# Mutational analysis of a minibinder against riboflavin synthase

The starting design was a helical minibinder of 73 residues that lay against bacterial riboflavin synthase mainly through its second and third helices.

Target sequence: MFSGLVAALGEVRALRRRGRGAVVEVRCAFSAEPLAAGESVAVQGVCLTVVAPDGEGFSADLSPETLSRTTLGTLRPGAKVNLERSLRLDSRIGGHIVLGHVDATTSVVAVLPGDGFQAVRFALPGAVAGEVALKGSVALDGVSLTVAALGEGWFDVALIPTTISGTTLGKLGPGDKVNLETDVLAKYVRRALGGQRRDLESLLSGLSDETD

Starting binder sequence: GRREQFDRLVDVAERSPNRNARRLARLFRRAFEASGADEPDPEELQIVYYTLKMRFPDQDPELRRALEEIARQ

The two are predicted to dock like this:
């Protein structure tokens, strides 16, 4: 369980095939507390289990499904990755609920520079279109973002300076692929209320308007 | 167990002075009932716990206390 607030940038040291899966080796520093074997870490928004922490990084196993359904199968040595450690029950939390269960990959349509922000347009895959709402949350490569604009087949986010400098999202260009996880609340609305987009938008709009 | 923890959180949230906490509590209860299970799985309980903790703790002392009790278990 994660919040979509990236804690560190890691660097891929190796991606080694192992049968139909792989092992990824990541260089990182979590100076406040060492990584533990068996701990969950989100890597580009993908929940992985730490296998061999060594003070300078860790390794983790990638299933065949992870390799085929996420951007992790294309990682090369030297690639930067967003990292977040799993939430503790006593953690203070920003962002939104991020499971680390990537729903789809999507691609950058356009990058529009702005005054201190960067607006980025992404393709909206049809399979998850009903789970994305204006002013709702999405996770992109493990980064919690608010949907600033929404249209047929696309959505926009606004990247603030800390996201631009502190995550892999600041280096995106047209055609780049990212991992997309929709808000788990959308899945709950579908299960409980029959999956109407307007029911989701009503819930999320109410939550966004409640600031106190 | 997890069922008792789920019921505690949802019951407290349903009585919350915050309208959105009450809406989310009803959503979580309906989704759990629709599942037909006798007990929430660990991920479902975590989703309920973190959703309520993330949005409402400072405005509802009873909810904050319930969240703290469960975090100790």

Binder helix 2 laid Leu24, Leu27 and Phe28 along the target helix bearing Leu185, Tyr188 and Val189. From helix 3, Tyr50 and Met54 reached the target loop around Ile93 and Ile97, while Arg55 met target Leu207. Throughout, Met1 and residues numbered above 73 are the target's, and all others are the binder's. The structures and changes in binding described here were computed, and none was measured.

## Met24 and Lys59

Methionine in place of Leu24, with lysine in place of Gln59, was predicted to be harmful. Met24 kept the leucine's partners, Leu185, Leu203 and Leu207, and Lys59 only grazed the target, so these contacts offered little explanation. The starting design remained the incumbent, the best so far.

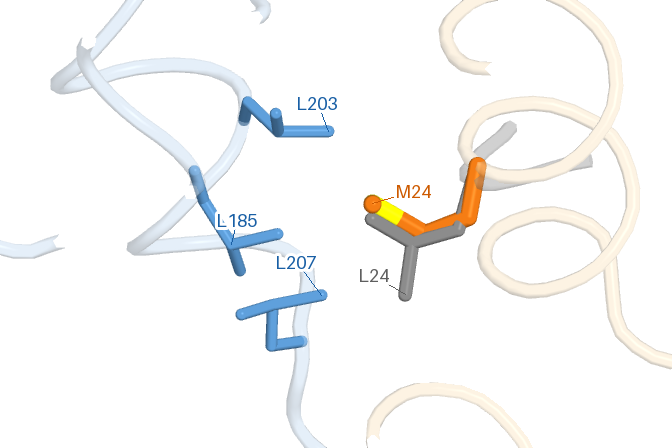
Methionine in place of Leu24 beside target Leu185, Leu203 and Leu207, with the old side chain gray, the new one orange and target residues blue. These views use one predicted model apiece and draw its polar contacts as dashes; the text goes by what most predictions agree on, which may be fewer bonds.

## Ile20, Met30 and Phe46

A mutant with isoleucine in place of Asn20, methionine in place of Arg30 and phenylalanine in place of Gln46 was predicted to be harmful. Asn20 had hydrogen-bonded to Glu210 and the Gly206 backbone, and Arg30 to the Ala192 backbone. Their nonpolar replacements could not, which may explain the cost. Phe46 simply stayed against Met1.

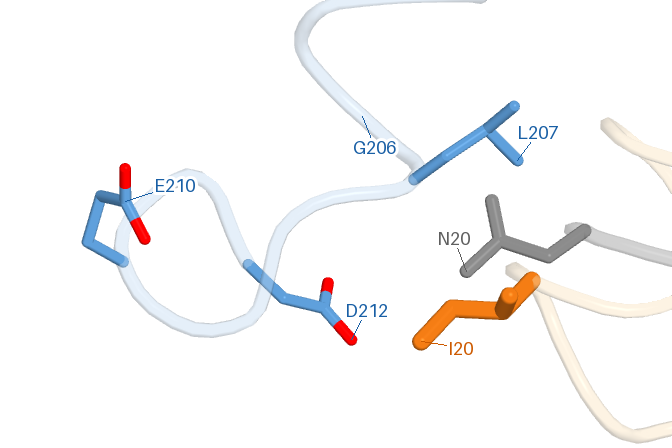
Isoleucine in place of Asn20, near target Gly206, Leu207 and Glu210.

## Gln34 and Tyr55

Glutamine in place of Ala34 and tyrosine in place of Arg55 were together predicted to be helpful. The tyrosine kept the contact with Leu207 and added Thr211, while neighbouring Phe56 also settled against Leu207. Since Gln34 remained peripheral, better burial of that leucine seemed the likelier cause, although neither mutation was tested alone. This mutant became the incumbent.

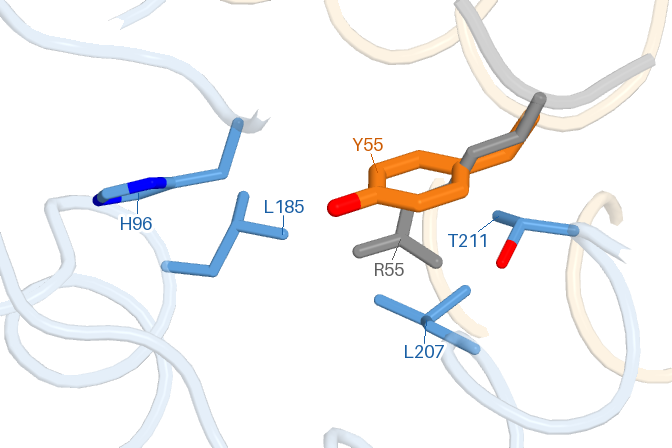
Tyrosine in place of Arg55, near target Leu207 and Thr211.

## Ala30 and Arg31

Alanine in place of Arg30, with arginine in place of Ala31, was predicted to be harmless but brought no gain, so the incumbent stood. Ala30 gave up the hydrogen bond to Ala192, and Arg31 stayed on Tyr188 while bringing its positive charge near Arg191. This edge of the interface appeared tolerant.

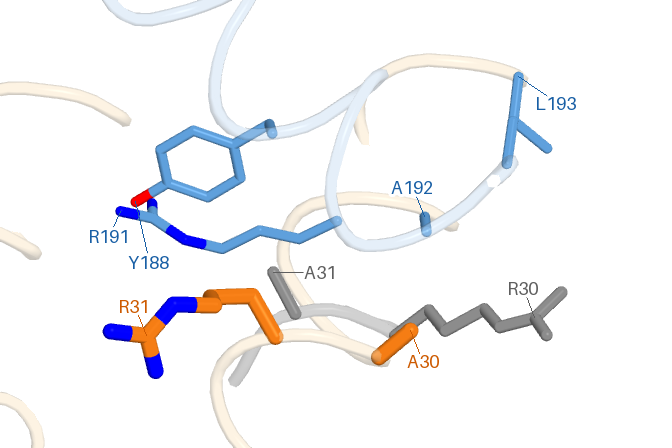
Alanine in place of Arg30 and arginine in place of Ala31, near target Tyr188, Arg191 and Ala192.

## Val27, Ile50 and Asn59

The prediction was neutral for valine in place of Leu27, isoleucine in place of Tyr50 and asparagine in place of Gln59, and none was retained. Val27 still touched Tyr188 and Val189, whereas Asn59 lost a hydrogen bond to Glu210. Ile50 surrendered the tyrosine's hold on Leu87, Arg88, Leu89 and Ile93, keeping Met1 and gaining Ile97. The contacts did not explain why such losses were tolerated.

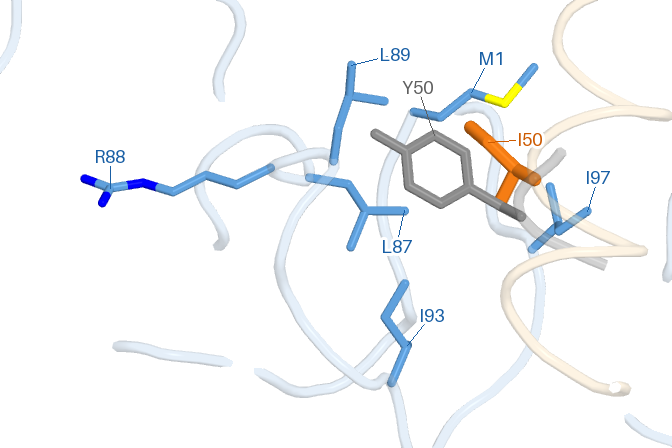
Isoleucine in place of Tyr50, near target Met1, Leu89, Ile93 and Ile97.

## Pro23 and Ser31

Proline in place of Arg23 and serine in place of Ala31 were predicted to be very harmful. Ser31 gained hydrogen bonds to Tyr188 and Arg191, but Pro23 lost the arginine's contacts with Ser202 and Leu203. Proline lacks a backbone amide hydrogen and may also have distorted helix 2.

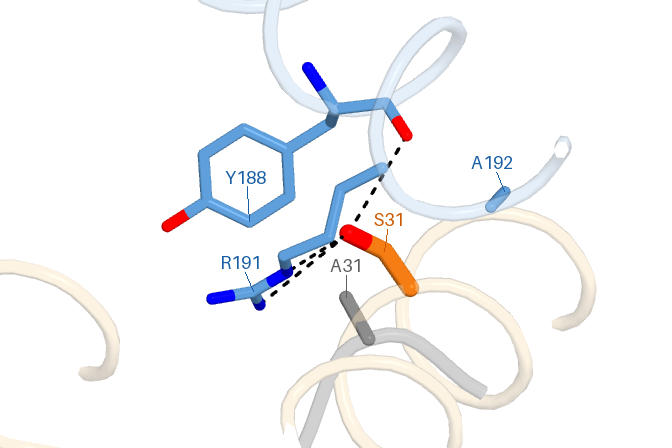
Serine in place of Ala31, near target Tyr188, Arg191 and Ala192.

## Tyr34, Trp49 and Phe71

Tyrosine in place of Gln34, tryptophan in place of Tyr49 and phenylalanine in place of Ala71 were jointly predicted to be harmful. Tyr34 lay against Arg191 and the other two rings against Leu89, but positions 49 and 50 both lost hydrogen bonds to the Leu89 backbone. The added bulk may have unsettled the fit against this loop.

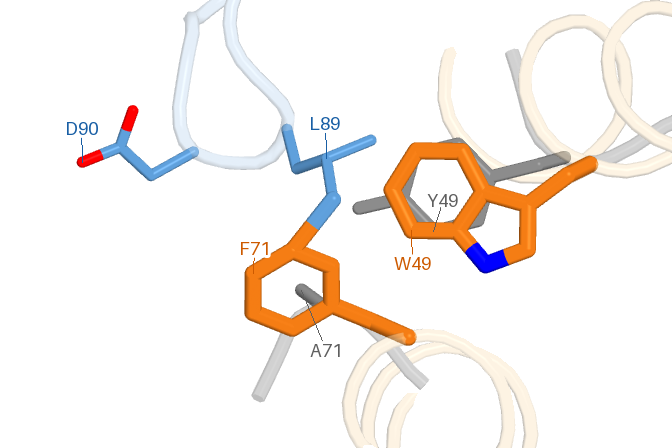
Tryptophan in place of Tyr49 and phenylalanine in place of Ala71, near target Leu89 and Asp90.

## Ile24, Ile46 and Phe49

With isoleucine in place of both Leu24 and Gln46, and phenylalanine in place of Tyr49, the predicted effect was harmful. Ile24 kept the same partners and Ile46 pressed closer to Met1. Phe49 still touched Leu89 but had no hydroxyl to bond to its backbone, one plausible source of the penalty.

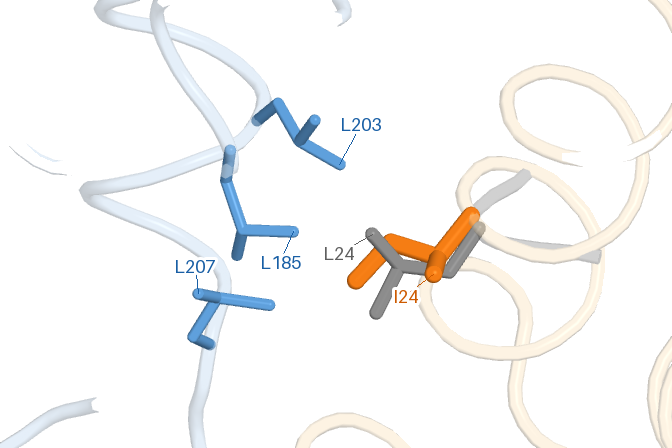
Isoleucine in place of Leu24, near target Leu185, Leu203 and Leu207.

## Phe34, His43 and Ile55

Phenylalanine in place of Gln34, histidine in place of Glu43 and isoleucine in place of Tyr55 were predicted to be severely harmful. In the incumbent, Glu43 had hydrogen-bonded to His101 and Tyr55 had covered Leu207. The mutant could not be placed reliably on the target, leaving its contacts unknown.

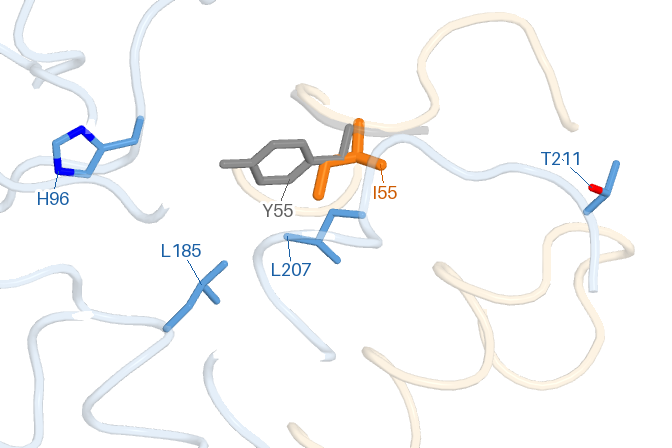
Isoleucine in place of Tyr55, with target Leu207 and Thr211.

## Met28 and Gln55

A strongly harmful effect was predicted for methionine in place of Phe28 with glutamine in place of Tyr55. Met28 kept Tyr188 but lost Leu185, and Gln55 let go of Leu207 and Thr211. Removing both rings probably left the two target leucines less well buried.

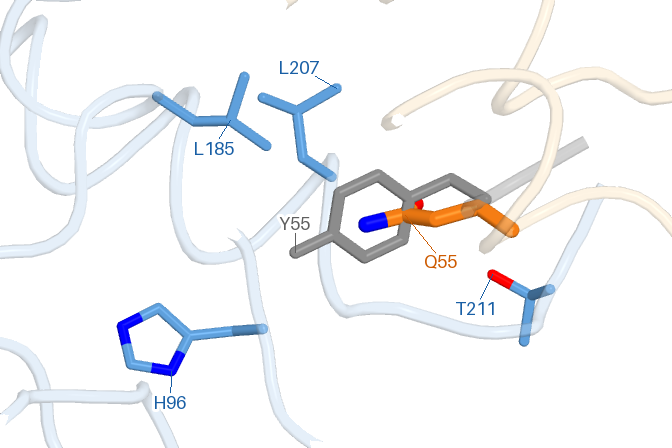
Glutamine in place of Tyr55, with target Leu185, Leu207 and Thr211.

## Ala23, Trp55 and Asn56

Alanine in place of Arg23, tryptophan in place of Tyr55 and asparagine in place of Phe56 were predicted to be harmful. Positions 55 and 56 both left Leu207, the larger indole merely brushing Leu185. Ala23 exchanged Ser202 and Leu203 for Leu207, but a methyl group was presumably poor compensation for two rings.

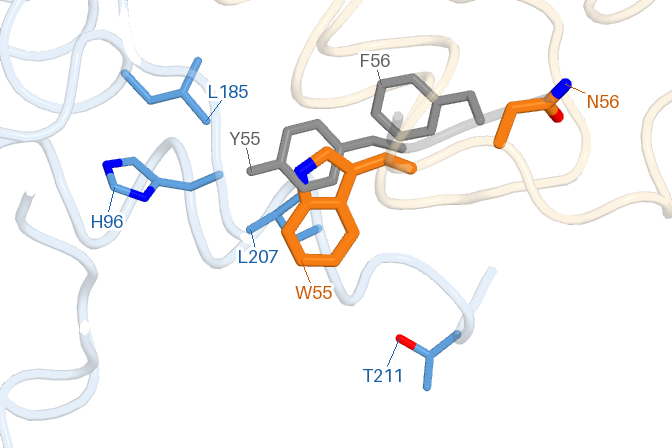
Tryptophan in place of Tyr55 and asparagine in place of Phe56, with target Leu185 and Leu207.

## Val31 and Phe50

Valine in place of Ala31, with phenylalanine in place of Tyr50, was predicted to be helpful. Val31 extended its packing from Tyr188 to Arg191. Phe50 lost the hydrogen bonds to the Arg88 and Leu89 backbone yet kept every packing partner, suggesting that this largely nonpolar site did not need the hydroxyl. Both mutations passed into the incumbent.

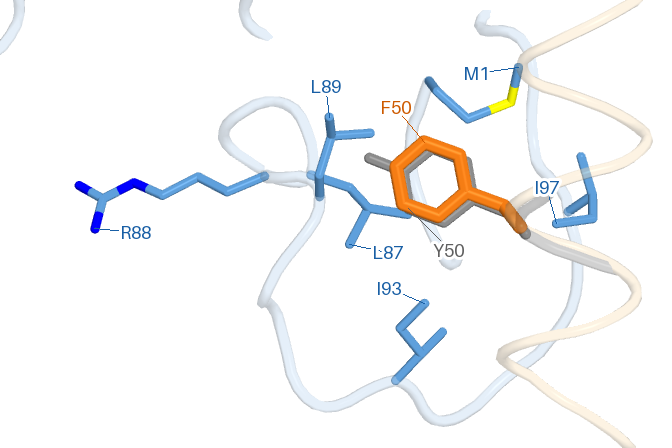
Phenylalanine in place of Tyr50, near target Met1, Leu87, Arg88, Leu89 and Ile93.

## Ala31, Leu50 and Ala54

Alanine in place of both Val31 and Met54, with leucine in place of Phe50, was predicted to be very harmful. Leu50 no longer reached Leu87, Arg88 or Leu89, and Ala54 kept Ile93 but lost Gly95, His96 and Ile97. Ala31 traded packing against Arg191 for a backbone hydrogen bond. The smaller side chains probably left the interface underfilled.

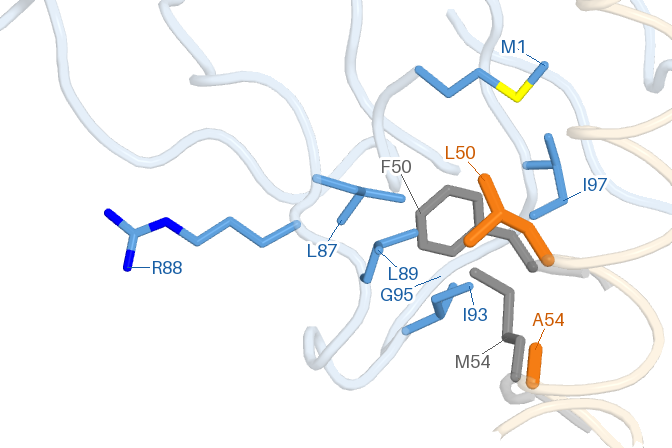
Leucine in place of Phe50 and alanine in place of Met54, with target Leu89, Ile93 and Ile97.

## Leu50, Ala55 and Tyr71

The combination of leucine in place of Phe50, alanine in place of Tyr55 and tyrosine in place of Ala71 was predicted to be severely harmful. Leu50 touched only Met1 and Ile97, and Ala55 lost Leu207, although Tyr71 gained Leu89. Because Ile50 had made the same contacts in a neutral mutant, the loss at position 55 may have mattered more.

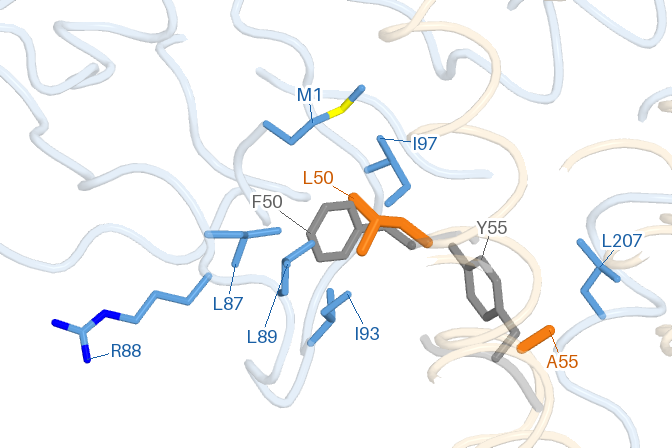
Leucine in place of Phe50 and alanine in place of Tyr55, with target Met1, Ile97 and Leu207.

## Ala20, His51 and Arg55

Alanine in place of Asn20, histidine in place of Thr51 and arginine in place of Tyr55 were predicted to be helpful, giving a new incumbent. Ala20 lost the hydrogen bond to Gly206 but nestled against Leu207, Ser208 and Asp209. His51 kept Leu185 and added Ile97, bridging the target's helix and loop, while the restored Arg55 hydrogen-bonded to the Leu207 backbone. Any of these could have contributed.

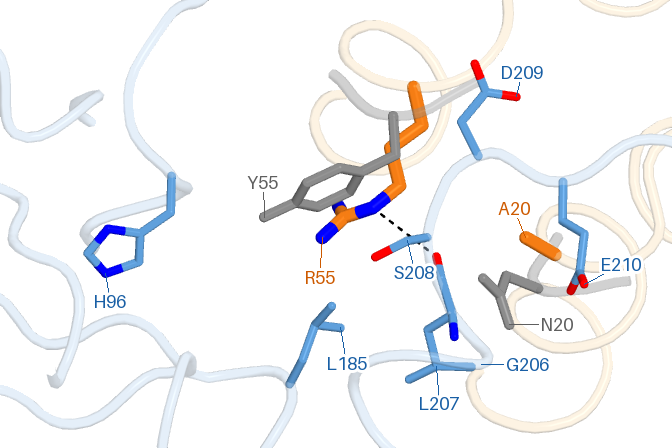
Alanine in place of Asn20 and arginine in place of Tyr55, near target Leu207, Ser208 and Asp209.

## Lys24 and Phe54

Lysine in place of Leu24 and phenylalanine in place of Met54 were predicted to be strongly harmful. Lys24 formed a salt bridge with Asp209 but left Leu185, and Phe54 exchanged Ile97 for Gly94 and Asp209. The new charge pair apparently could not repay the lost hydrophobic packing.

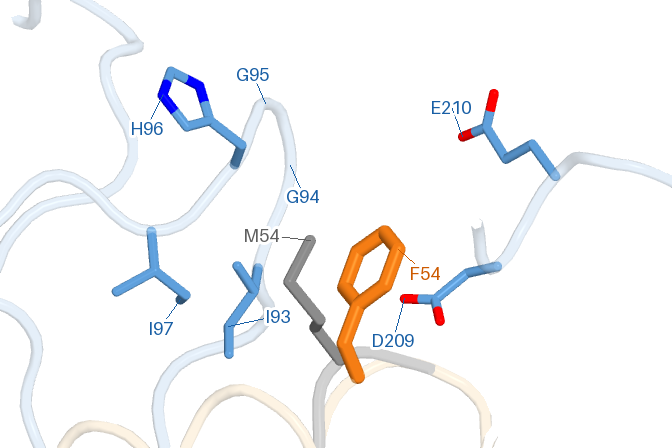
Phenylalanine in place of Met54, with target Ile93, Gly94, Ile97 and Asp209.

## The resulting design and the target's preferences

The best design carried Ala20, Val31, Gln34, Phe50 and His51, with position 55 back at arginine. It was predicted to bind far better than the start, through a confidently modelled interface.

Final binder sequence: GRREQFDRLVDVAERSPNRAARRLARLFRRVFEQSGADEPDPEELQIVYFHLKMRFPDQDPELRRALEEIARQ

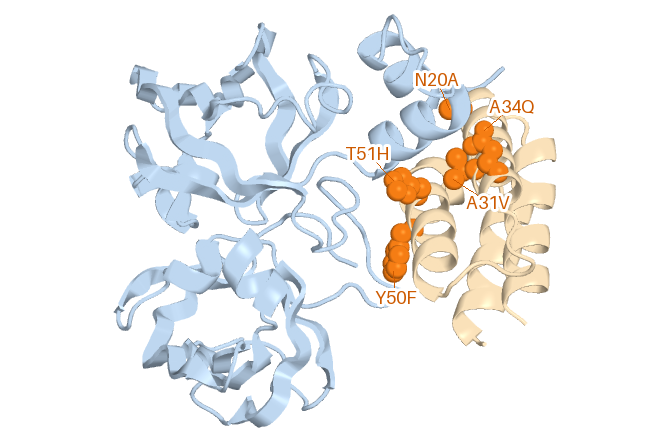
The final complex, with the target pale blue, the binder pale orange and side chains that differ from the start as orange spheres.

The predictions favored a hydrophobic core, with binder Leu24, Leu27, Phe28, Val31 and Ile47 on the target helix around Leu185 and Tyr188. They favored a phenyl ring at position 50 and a flexible methionine at 54 against the target loop, with His51 spanning both surfaces. Near Leu207, the best design paired a small residue at 20 with a side chain at 55 able to reach that leucine, as arginine and tyrosine did. At the rim, it kept the hydrogen bonds of Glu43 and Tyr49.

Since mutations always came in groups, individual preferences remained inferences. With that caution, the predictions argued against proline in helix 2, replacing Leu24 or Tyr49, shrinking several core side chains together, and any residue at 55 that abandoned Leu207.